# Designing an antibody Fv against phosphoribosylglycinamide formyltransferase

The target is a bacterial phosphoribosylglycinamide formyltransferase, an enzyme of purine biosynthesis. Its site spans two helical stretches and the neighbouring loops, where hydrophobic side chains lie among charged ones.

Target sequence: MNPGTRRGAWTEEAVAHVLDQLAQRRIETICLAGFMRVLPAAVVRAFPSRILNIHPSLLPSFPGLHAPRQALRAGAKVSGCTVHFVDEGVDTGPMLLQAAVPVLPDDDEDRLAARVLEQEHRLFPRVLRWFAAGRLELDGARALLDGRPLDGWPETLPAA

The binder is an antibody Fv, made of heavy-chain and light-chain variable domains.

Starting design: VH: QVQLQQSGAELVKPGASVKLSCKASGYNFTVHSMHWVKQRPGQGLEWIGEILPYFASTNYNQIFEGKATLTVDKSSTTAYLQLSSLTSEDSAVYYCARLDTDNPDENYWGQGTSVTVSS VL: DIVMTQSPSSLTVTAGEKVTMTCKSSQSLYSSRYNENTLTWYQQIPGQPPKLLIYWASTRHSGVPDRFTGSGSGTDFTLTISSVQAEDLAVYYCQNLKKLPFTFGVGTKLELK

Backbone model:
């Protein structure tokens, strides 16, 4: 379900459905992977630091829908994906890991998205394993792995 | 029709606790956060916290941690604010409110409950 | 925490005058989720609960007279009453609905001469 972005169009029935799914599955952590783009705000606030998402751009660039299309329209030479914690914003939560891919000549939206998706499949399970092992923390907006800042180069962009 | 009916005025002694109630009707109680707001006489509004009844999940303003406890009874669609270790600083009107950040035009307030802490 | 600063603390005006009051937040209230600034204005008449006037900085709630106008973005917001009426005598509060805790300003009191 993709609720309205301007006036928050979540109905009571839709919110109840989300809550029922979470309760039935005994979910303590929510992982978003292209299934549900925006959760009810009250639900996000009920799961602080427990909702993960992967987005098909190098955030903060190209947030929201159709990120590969946005990158192509902007003439970007590099794109990628980002795993991040979800806050109430659109793709604005603390970043955990990024992978970069080239935007190639003659790319269309589908070809770029497929190249990004290959990196999503590498990245998301890795972050999920860190999270499940209790190794991730937040210090304000900064993510920590085993108490140390998660800093560094994107995984797949060659050092130039 | 959304209604939030709050319990009556309280006169309490310093050091005691009090539990205020907010009976909700006219909507699905479990899926909307209930908020609590304090207003001392002649003063402004202070956000105490919120509770999402479905999971009884709470978020508190840090200045009220240790002072305020939010709970719900889903079967009676009633939200509660408990205030502990009362002092004169706790003398105020306390409001419950249904504030929906996704649908901000959905904004409903109870009539308020006056708490007076006297020696 | 987002600090909400309202000014002035009080205004004394004559009926029919235009009134402007401000609310400044210590952080931007712009929300990418709504593509709106999540600033809310309330009117509180003595002895009554707060009443919603304006949400998302500039959208009037149903039943609010046209003389009330909200404006601003980011960190700077303004409530304007184009021609003050006797029933507008109240305290006006702004509230941050961007980020927990959902803090209020201290209010602006409107009085008639």
């Amino acid at each position: 379900m993709n609720p309205g972005t301007r006036r928050g169009a979540w109905t009571e029935e839709a919110v109840a459905h989300v809550l029922d799914q979470l309760a039935q599955r005994r979910i303590e952590t929510i992982c978003l992977a292209g299934f549900m783009r925006v959760l009810p705000a009250a639900v996000v606030r009920a799961f602080p630091s427990r909702i993960l998402n992967i987005h098909p751009s190098l955030l903060p660039s190209f947030p929201g829908l159709h990120a590969p299309r946005q990158a192509l329209r902007a003439g970007a030479k590099v794109s990628g994906c980002t795993v991040h914690f979800v806050d109430e914003g659109v793709d604005t939560g603390p970043m955990l890991l990024q992978a970069a891919v080239p935007v190639l000549p003659d790319d269309d939206e589908d070809r770029l998205a497929a190249r990004v998706l290959e990196q999503e499949h590498r990245l998301f399970p890795r972050v999920l394993r860190w999270f499940a092992a209790g190794r991730l923390e937040l210090d304000g907006a900064r993510a920590l792995l085993d108490g140390r800042p998660l800093d560094g180069w994107p995984e797949t962009l060659p050092a130039a | 029709q959304v209604q939030l009916q709050q319990s009556g005025a309280e006169l309490v002694k310093p050091g005691a606790s009090v539990k205020l109630s907010c009976k909700a009707s006219g909507y699905n109680f479990t899926v909307h956060s209930m908020h609590w707001v304090k207003q001392r006489p002649g003063q402004g509004l202070e956000w105490i916290g919120e509770i999402l009844p479905y999971f009884a999940s709470t978020n508190y303003n840090q200045i009220f941690e240790g002072k305020a406890t939010l709970t719900v009874d889903k079967s009676s669609t009633t939200a509660y604010l408990q205030l502990s270790s009362l002092t004169s600083e706790d003398s105020a009107v306390y409001y419950c409110a249904r504030l929906d950040t996704d649908n901000p035009d959905e904004n409903y307030w109870g009539q308020g409950t006056s708490v007076t802490v006297s020696s | 925490d987002i600090v909400m600063t309202q000014s002035p603390s009080s205004l004394t005006v004559t009926a029919g005058e235009k009134v402007t009051m401000t609310c400044k937040s210590s952080q931007s209230l712009y929300s990418s989720r709504y593509n709106e600034n999540t600033l809310t204005w309330y009117q509180q008449i003595p002895g009554q609960p707060p009443k919603l006037l304006i949400y998302w900085a500039s959208t009037r709630h149903s039943g609010v007279p046209d003389r009330f106008t909200g404006s601003g973005s980011g960190t700077d917001f303004t409530l304007t009453i184009s021609s003050v009426q006797a029933e507008d005598l109240a305290v006006y509060y702004c509230q941050n609905l961007k980020k927990l805790p959902f803090t209020f300003g201290v209010g602006t009191k409107l009085e008639l001469k």

Residues are numbered sequentially along each chain, not by an antibody convention. All structures and binding effects here are computed rather than measured, and they may be mistaken. Each mutant is compared with the parent, the best design so far, and a swap is carried forward only if it improves on that parent.

## Light-chain CDR-L1 and the target's loops

Light-chain Arg33 rests against target Val38, Ala41 and Glu88 and hydrogen-bonds to the backbone of target Leu39. After R33L, does the Fv bind more or less avidly?

Less avidly, the prediction suggests, so the parent stays. The mutant has no reliable modelled placement, which leaves its contacts unknown. Leucine is shorter than arginine, uncharged and unable to hydrogen-bond through its side chain, and any of these differences could matter.

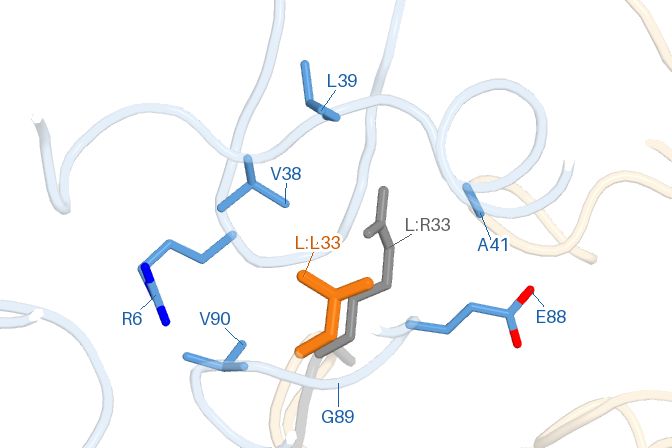
Light-chain R33L is shown with the old side chain in gray, the new one in orange and target residues, including Val38, Leu39, Ala41 and Glu88, in blue. Dashes in these pictures mark polar contacts in a single prediction; the text counts only contacts that most of the models share.

## Around the rim of the site

Heavy-chain Asn103, in CDR-H3, only grazes target Ala9 and Trp10. Assuming the N103S mutant were built, would it beat the parent at binding?

Probably not; they are predicted to be even, and the swap is dropped. Serine just brushes target Ala9. Exchanging one small polar residue for another probably changes little where contact is so slight.

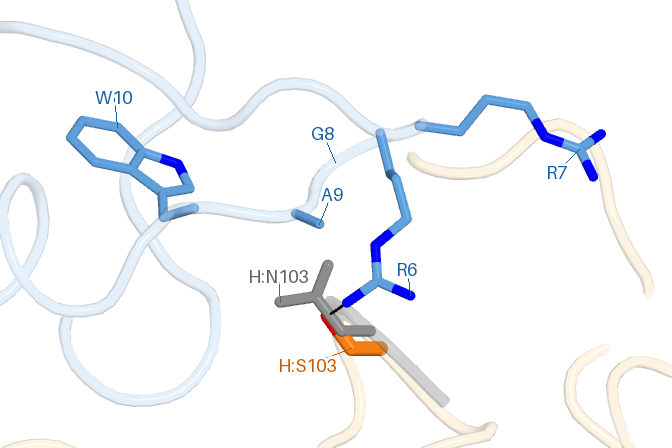
Heavy-chain N103S is shown beside the target stretch from Arg6 to Trp10.

Light-chain Thr59, in CDR-L2, has no lasting contact with the target. How does binding shift, if at all, with T59N?

Predicted binding doesn't shift, and threonine stays. Asparagine makes no steady contact either. Elsewhere, light-chain Arg33 gains contact with target Gly89, and light-chain Glu36 forms a salt bridge with target Arg7. These additions bring no evident benefit, perhaps because water competes well for surface charges.

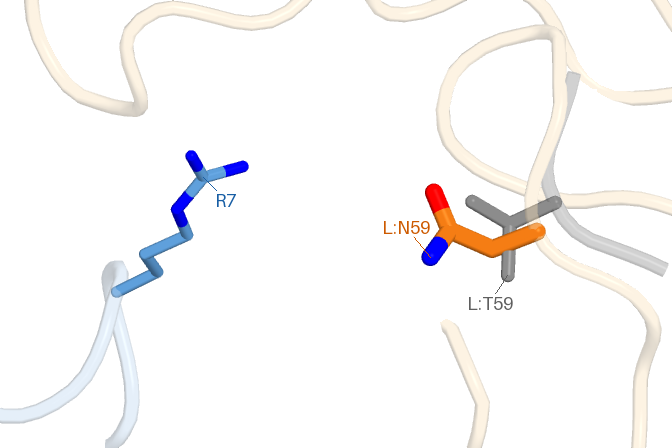
Light-chain T59N is shown with target Arg7.

Heavy-chain Tyr27, in CDR-H1, makes glancing contact with target Glu12. After Y27F, is the target held more or less avidly?

Apparently neither; computed binding looks unchanged, and the parent is kept. Phenylalanine skims target Glu12 in the same way. The swap removes only the ring's hydroxyl, which seems to contribute little here.

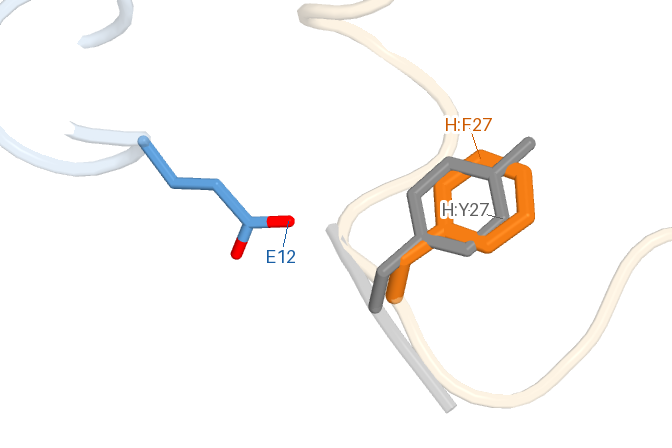
Heavy-chain Y27F is shown with target Glu12.

Back in CDR-H3, heavy-chain Asn103 still lies just within reach of target Ala9 and Trp10. Would an N103H mutant bind better than the parent?

Probably not; the two are modelled as level, so asparagine remains. Histidine does settle against both target residues, and it hydrogen-bonds to the backbone of Trp10. A new hydrogen bond usually replaces one to water, which may explain why closer contact yields no net gain.

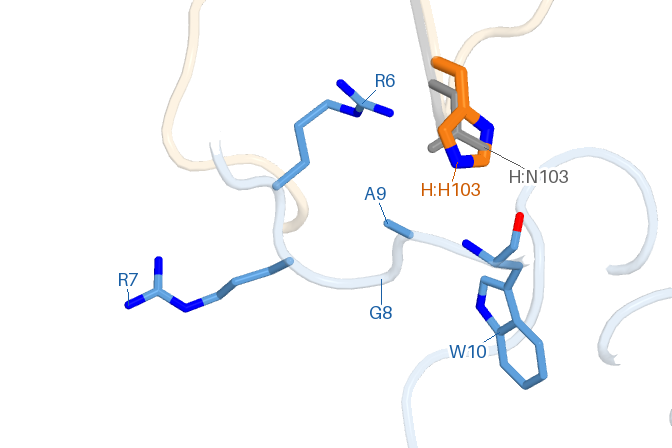
Heavy-chain N103H is shown alongside target residues Arg6 through Trp10.

## CDR-H2 and the helical face

Heavy-chain Phe55 lies on a hydrophobic patch formed by target Leu19, Ala23 and Phe47. Which way does binding move, if at all, with F55I?

It holds steady in the prediction, and the swap is not kept. Isoleucine touches target Leu19 and Phe47 but misses Ala23. Its neighbours adjust: heavy-chain Leu52 gains contact with target Leu19 as heavy-chain Val31 loses it, and heavy-chain Tyr54 leans on target Asp20 instead of Ala23. The patch appears to accept either an aromatic or a branched hydrophobic side chain.

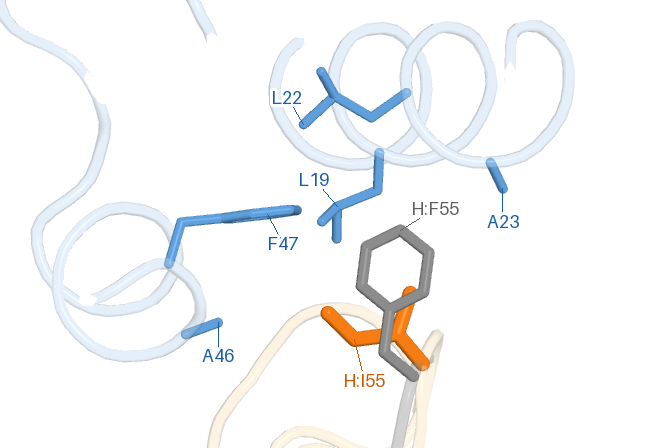
Heavy-chain F55I is shown with target Leu19, Leu22, Ala23, Ala46 and Phe47.

## The light-chain side of the interface

Light-chain Arg33 contacts target Val38, Ala41 and Glu88 and bonds to the backbone of target Leu39. After R33K, does the Fv bind more or less avidly?

Less avidly, by the prediction, so arginine stays. No trustworthy bound arrangement emerges for this mutant. Since lysine keeps the positive charge yet falls short as leucine does, charge alone seems insufficient. The likely requirement is arginine's flat guanidinium group, with its reach and hydrogen-bonding geometry.

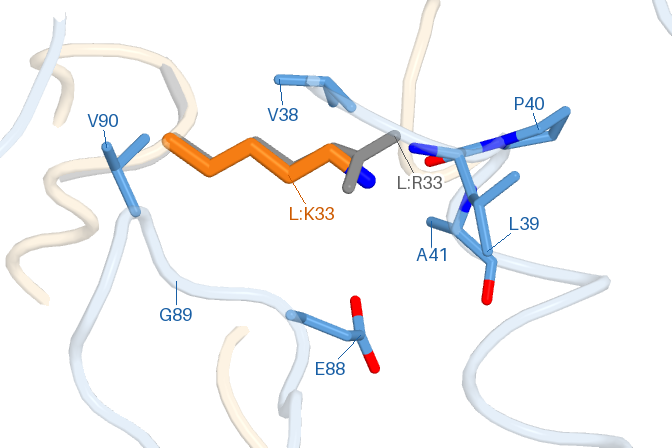
Light-chain R33K is laid onto the parent's pose, near target Val38, Leu39, Ala41 and Glu88.

Light-chain Tyr55 is a framework residue that makes no consistent contact with the target. If the Y55D mutant were made, would it outdo the parent?

Probably not; they are expected to bind about equally, and tyrosine is retained. Aspartate also fails to engage the target, which probably explains why so drastic a chemical change passes unnoticed.

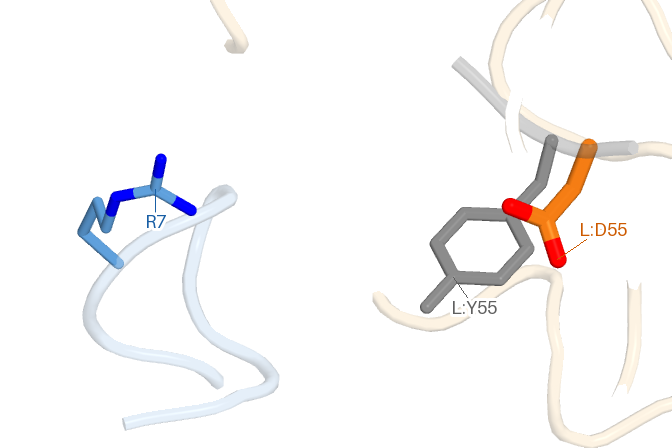
Light-chain Y55D is shown with target Arg7.

Light-chain Asn35 sits in CDR-L1 without a stable target contact. What does N35W do to binding, if anything?

Modelled binding stays where it is, and so does the parent. The large indole ring reaches target Asn2, close to the start of the chain. Chain ends are often mobile, so touching one may be worth little.

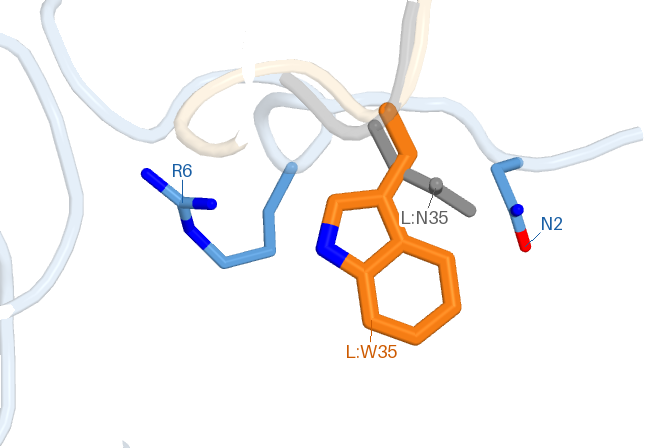
Light-chain N35W is shown with target Asn2 and Arg6.

## Heavy-chain CDR-H3 and CDR-H1

Heavy-chain Thr101, in CDR-H3, hydrogen-bonds to target Arg45. After T101W, does the Fv grip the target more or less avidly?

Less avidly, the computation suggests, and threonine stays. Tryptophan lies against target Ala41 and Arg45, but the hydrogen bond is gone, and neighbouring heavy-chain Asp102 loses its packing against Ala41. The bulky ring plausibly costs a useful polar interaction while also crowding the next residue in the loop.

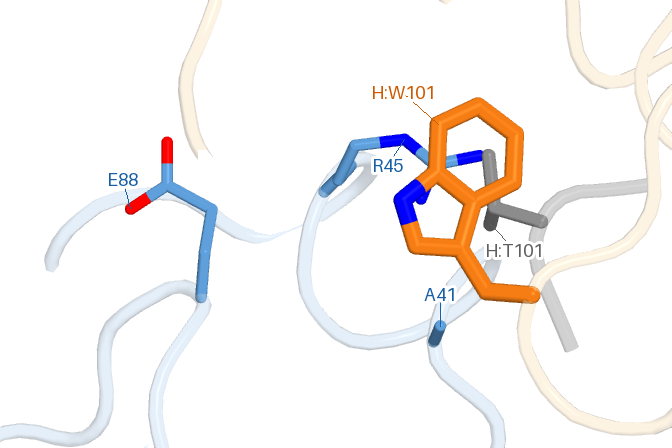
Heavy-chain T101W is shown with target Ala41, Arg45 and Glu88.

Heavy-chain Ser33, in CDR-H1, lightly touches target Ala42 and Arg45. Assuming the S33N mutant were built, would it beat the parent?

Most likely, yes: it is predicted to bind better and becomes the new parent. Asparagine touches the same target residues just as lightly, so the contacts do not explain the gain. Its longer amide side chain might help organise the surrounding loops, but that is conjecture.

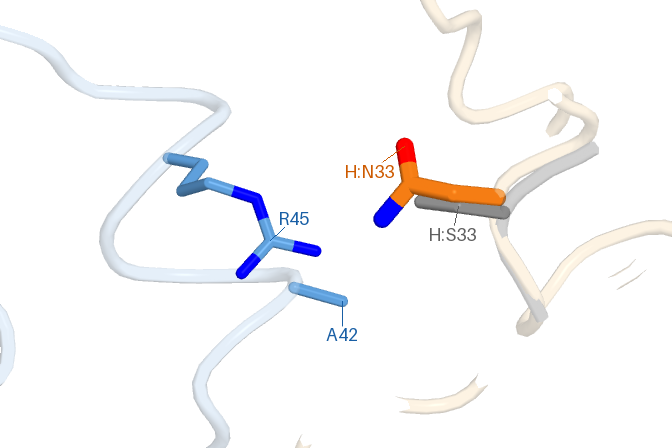
Heavy-chain S33N is shown with target Ala42 and Arg45.

In this parent, heavy-chain Asn103 hydrogen-bonds to the backbone of target Trp10. How does binding shift, if at all, with N103D?

No shift is predicted, and the swap is left behind. Aspartate has a similar shape but lacks the amide's hydrogen-bond donor, and it keeps no steady hold on the target. The bond to Trp10 therefore looks dispensable: neither gaining it with histidine nor losing it here makes a clear difference.

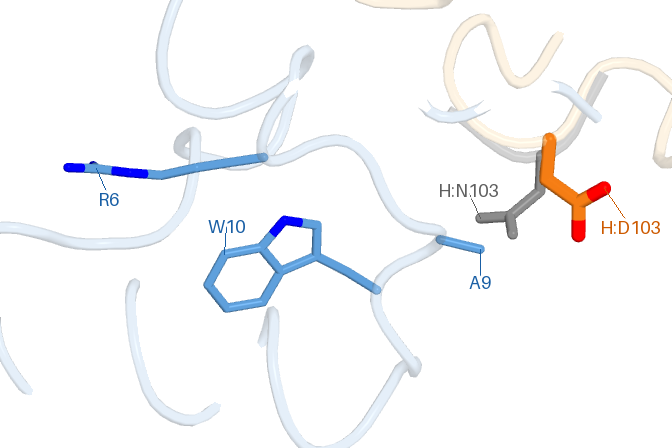
Heavy-chain N103D is shown with target Arg6, Ala9 and Trp10.

Heavy-chain His32, in CDR-H1, presses against target Glu12 and hydrogen-bonds to it. After H32Y, is binding more or less avid?

Apparently neither; it looks unchanged in the model, so histidine remains. Tyrosine still rests on target Glu12 but loses the hydrogen bond, and light-chain Tyr34 loses contact with target Gly8. A ring against the glutamate may be enough here, especially as heavy-chain Asn28 and Val31 also engage it.

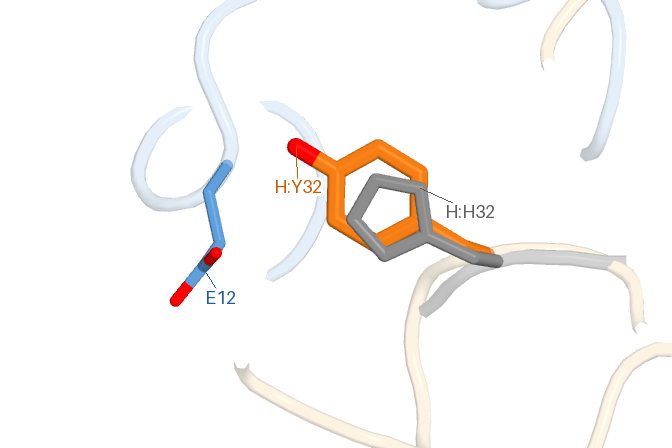
Heavy-chain H32Y is shown with target Glu12.

Heavy-chain Asp102, in CDR-H3, sits against target Gly8 and Ala41 and hydrogen-bonds to the backbone of Ala41. Would a D102V mutant bind better than the parent?

Probably not; it is predicted to fall far short, and aspartate stays. The mutant cannot be placed on the target with any confidence, so the reason must be inferred from the parent. A carboxylate is well suited to accepting a hydrogen bond from a backbone NH. Valine's side chain cannot do this, and its branched shape may also fit the loop poorly.

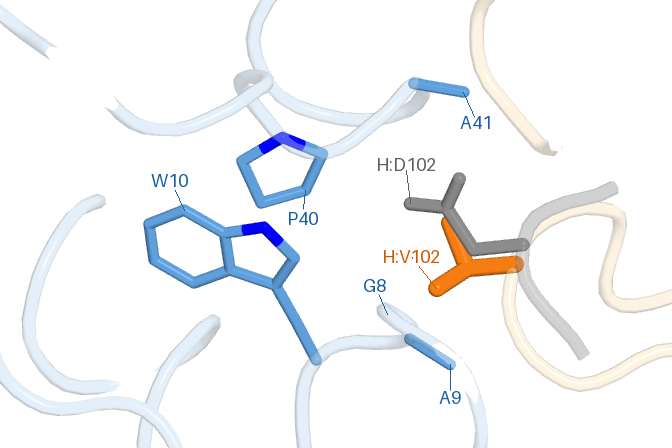
Heavy-chain D102V is shown with target Gly8, Ala9, Trp10, Pro40 and Ala41.

## CDR-L1 and the loop around target Val90

Light-chain Ser32 touches target Val90 and hydrogen-bonds to its backbone. How does binding shift, if at all, with S32N?

Predicted binding shifts upward, and the swap joins heavy-chain S33N in the parent. Asparagine makes the same kinds of contact with target Val90, so these alone do not account for the improvement. Its extra reach may allow a better hydrogen-bond geometry or a closer fit.

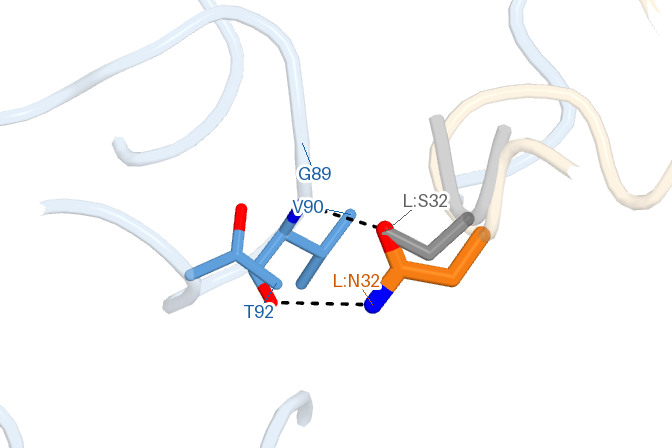
Light-chain S32N is shown with target Gly89, Val90 and Thr92.

## The whole interface

The best design overall carries heavy-chain S33N and light-chain S32N. It is predicted to bind far better than the starting design, with moderate confidence in the modelled interface.

Final design: VH: QVQLQQSGAELVKPGASVKLSCKASGYNFTVHNMHWVKQRPGQGLEWIGEILPYFASTNYNQIFEGKATLTVDKSSTTAYLQLSSLTSEDSAVYYCARLDTDNPDENYWGQGTSVTVSS VL: DIVMTQSPSSLTVTAGEKVTMTCKSSQSLYSNRYNENTLTWYQQIPGQPPKLLIYWASTRHSGVPDRFTGSGSGTDFTLTISSVQAEDLAVYYCQNLKKLPFTFGVGTKLELK

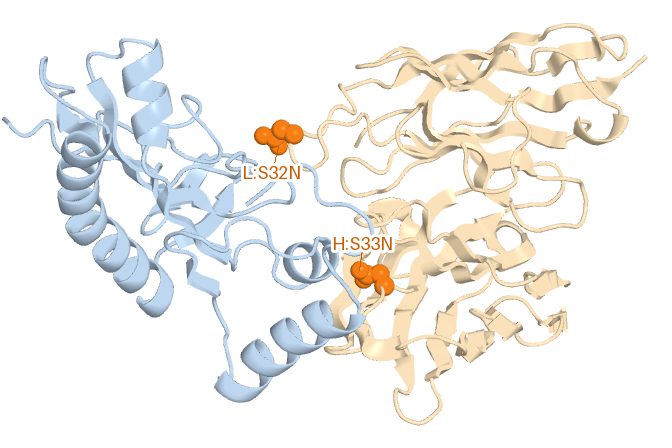
The whole final complex is shown with the target in pale blue, the binder in pale orange and the side chains that differ from the start as orange spheres.

The predictions favor polar side chains that meet the target's backbone. Heavy-chain position 102 is best left as aspartate, bonded to target Ala41. Light-chain position 33 calls for arginine, which in the final model bonds to the backbones of target Leu39 and Glu88. At light-chain position 32, asparagine is preferred to serine against target Val90.

They also favor compact polar residues beside target Arg45: threonine at heavy-chain position 101 and asparagine at heavy-chain position 33. That arginine is further held by a salt bridge from heavy-chain Glu50, a bond to its backbone from heavy-chain Asn59, and contact with light-chain Leu100 and Phe102, although no swap tests these.

On the helical face, heavy-chain Val31, Tyr54 and Phe55 cover the hydrophobic surface around target Leu19, and isoleucine serves about as well as phenylalanine. Heavy-chain positions 27, 32 and 103 and light-chain positions 35, 55 and 59 tolerate the swaps tried, without predicted benefit.

The predictions argue against valine at heavy-chain position 102, a bulky ring at heavy-chain position 101, and replacing light-chain Arg33 with leucine or even lysine. Extra contacts at the rim bring no computed gain, whereas modest changes beside target Arg45 and Val90 do.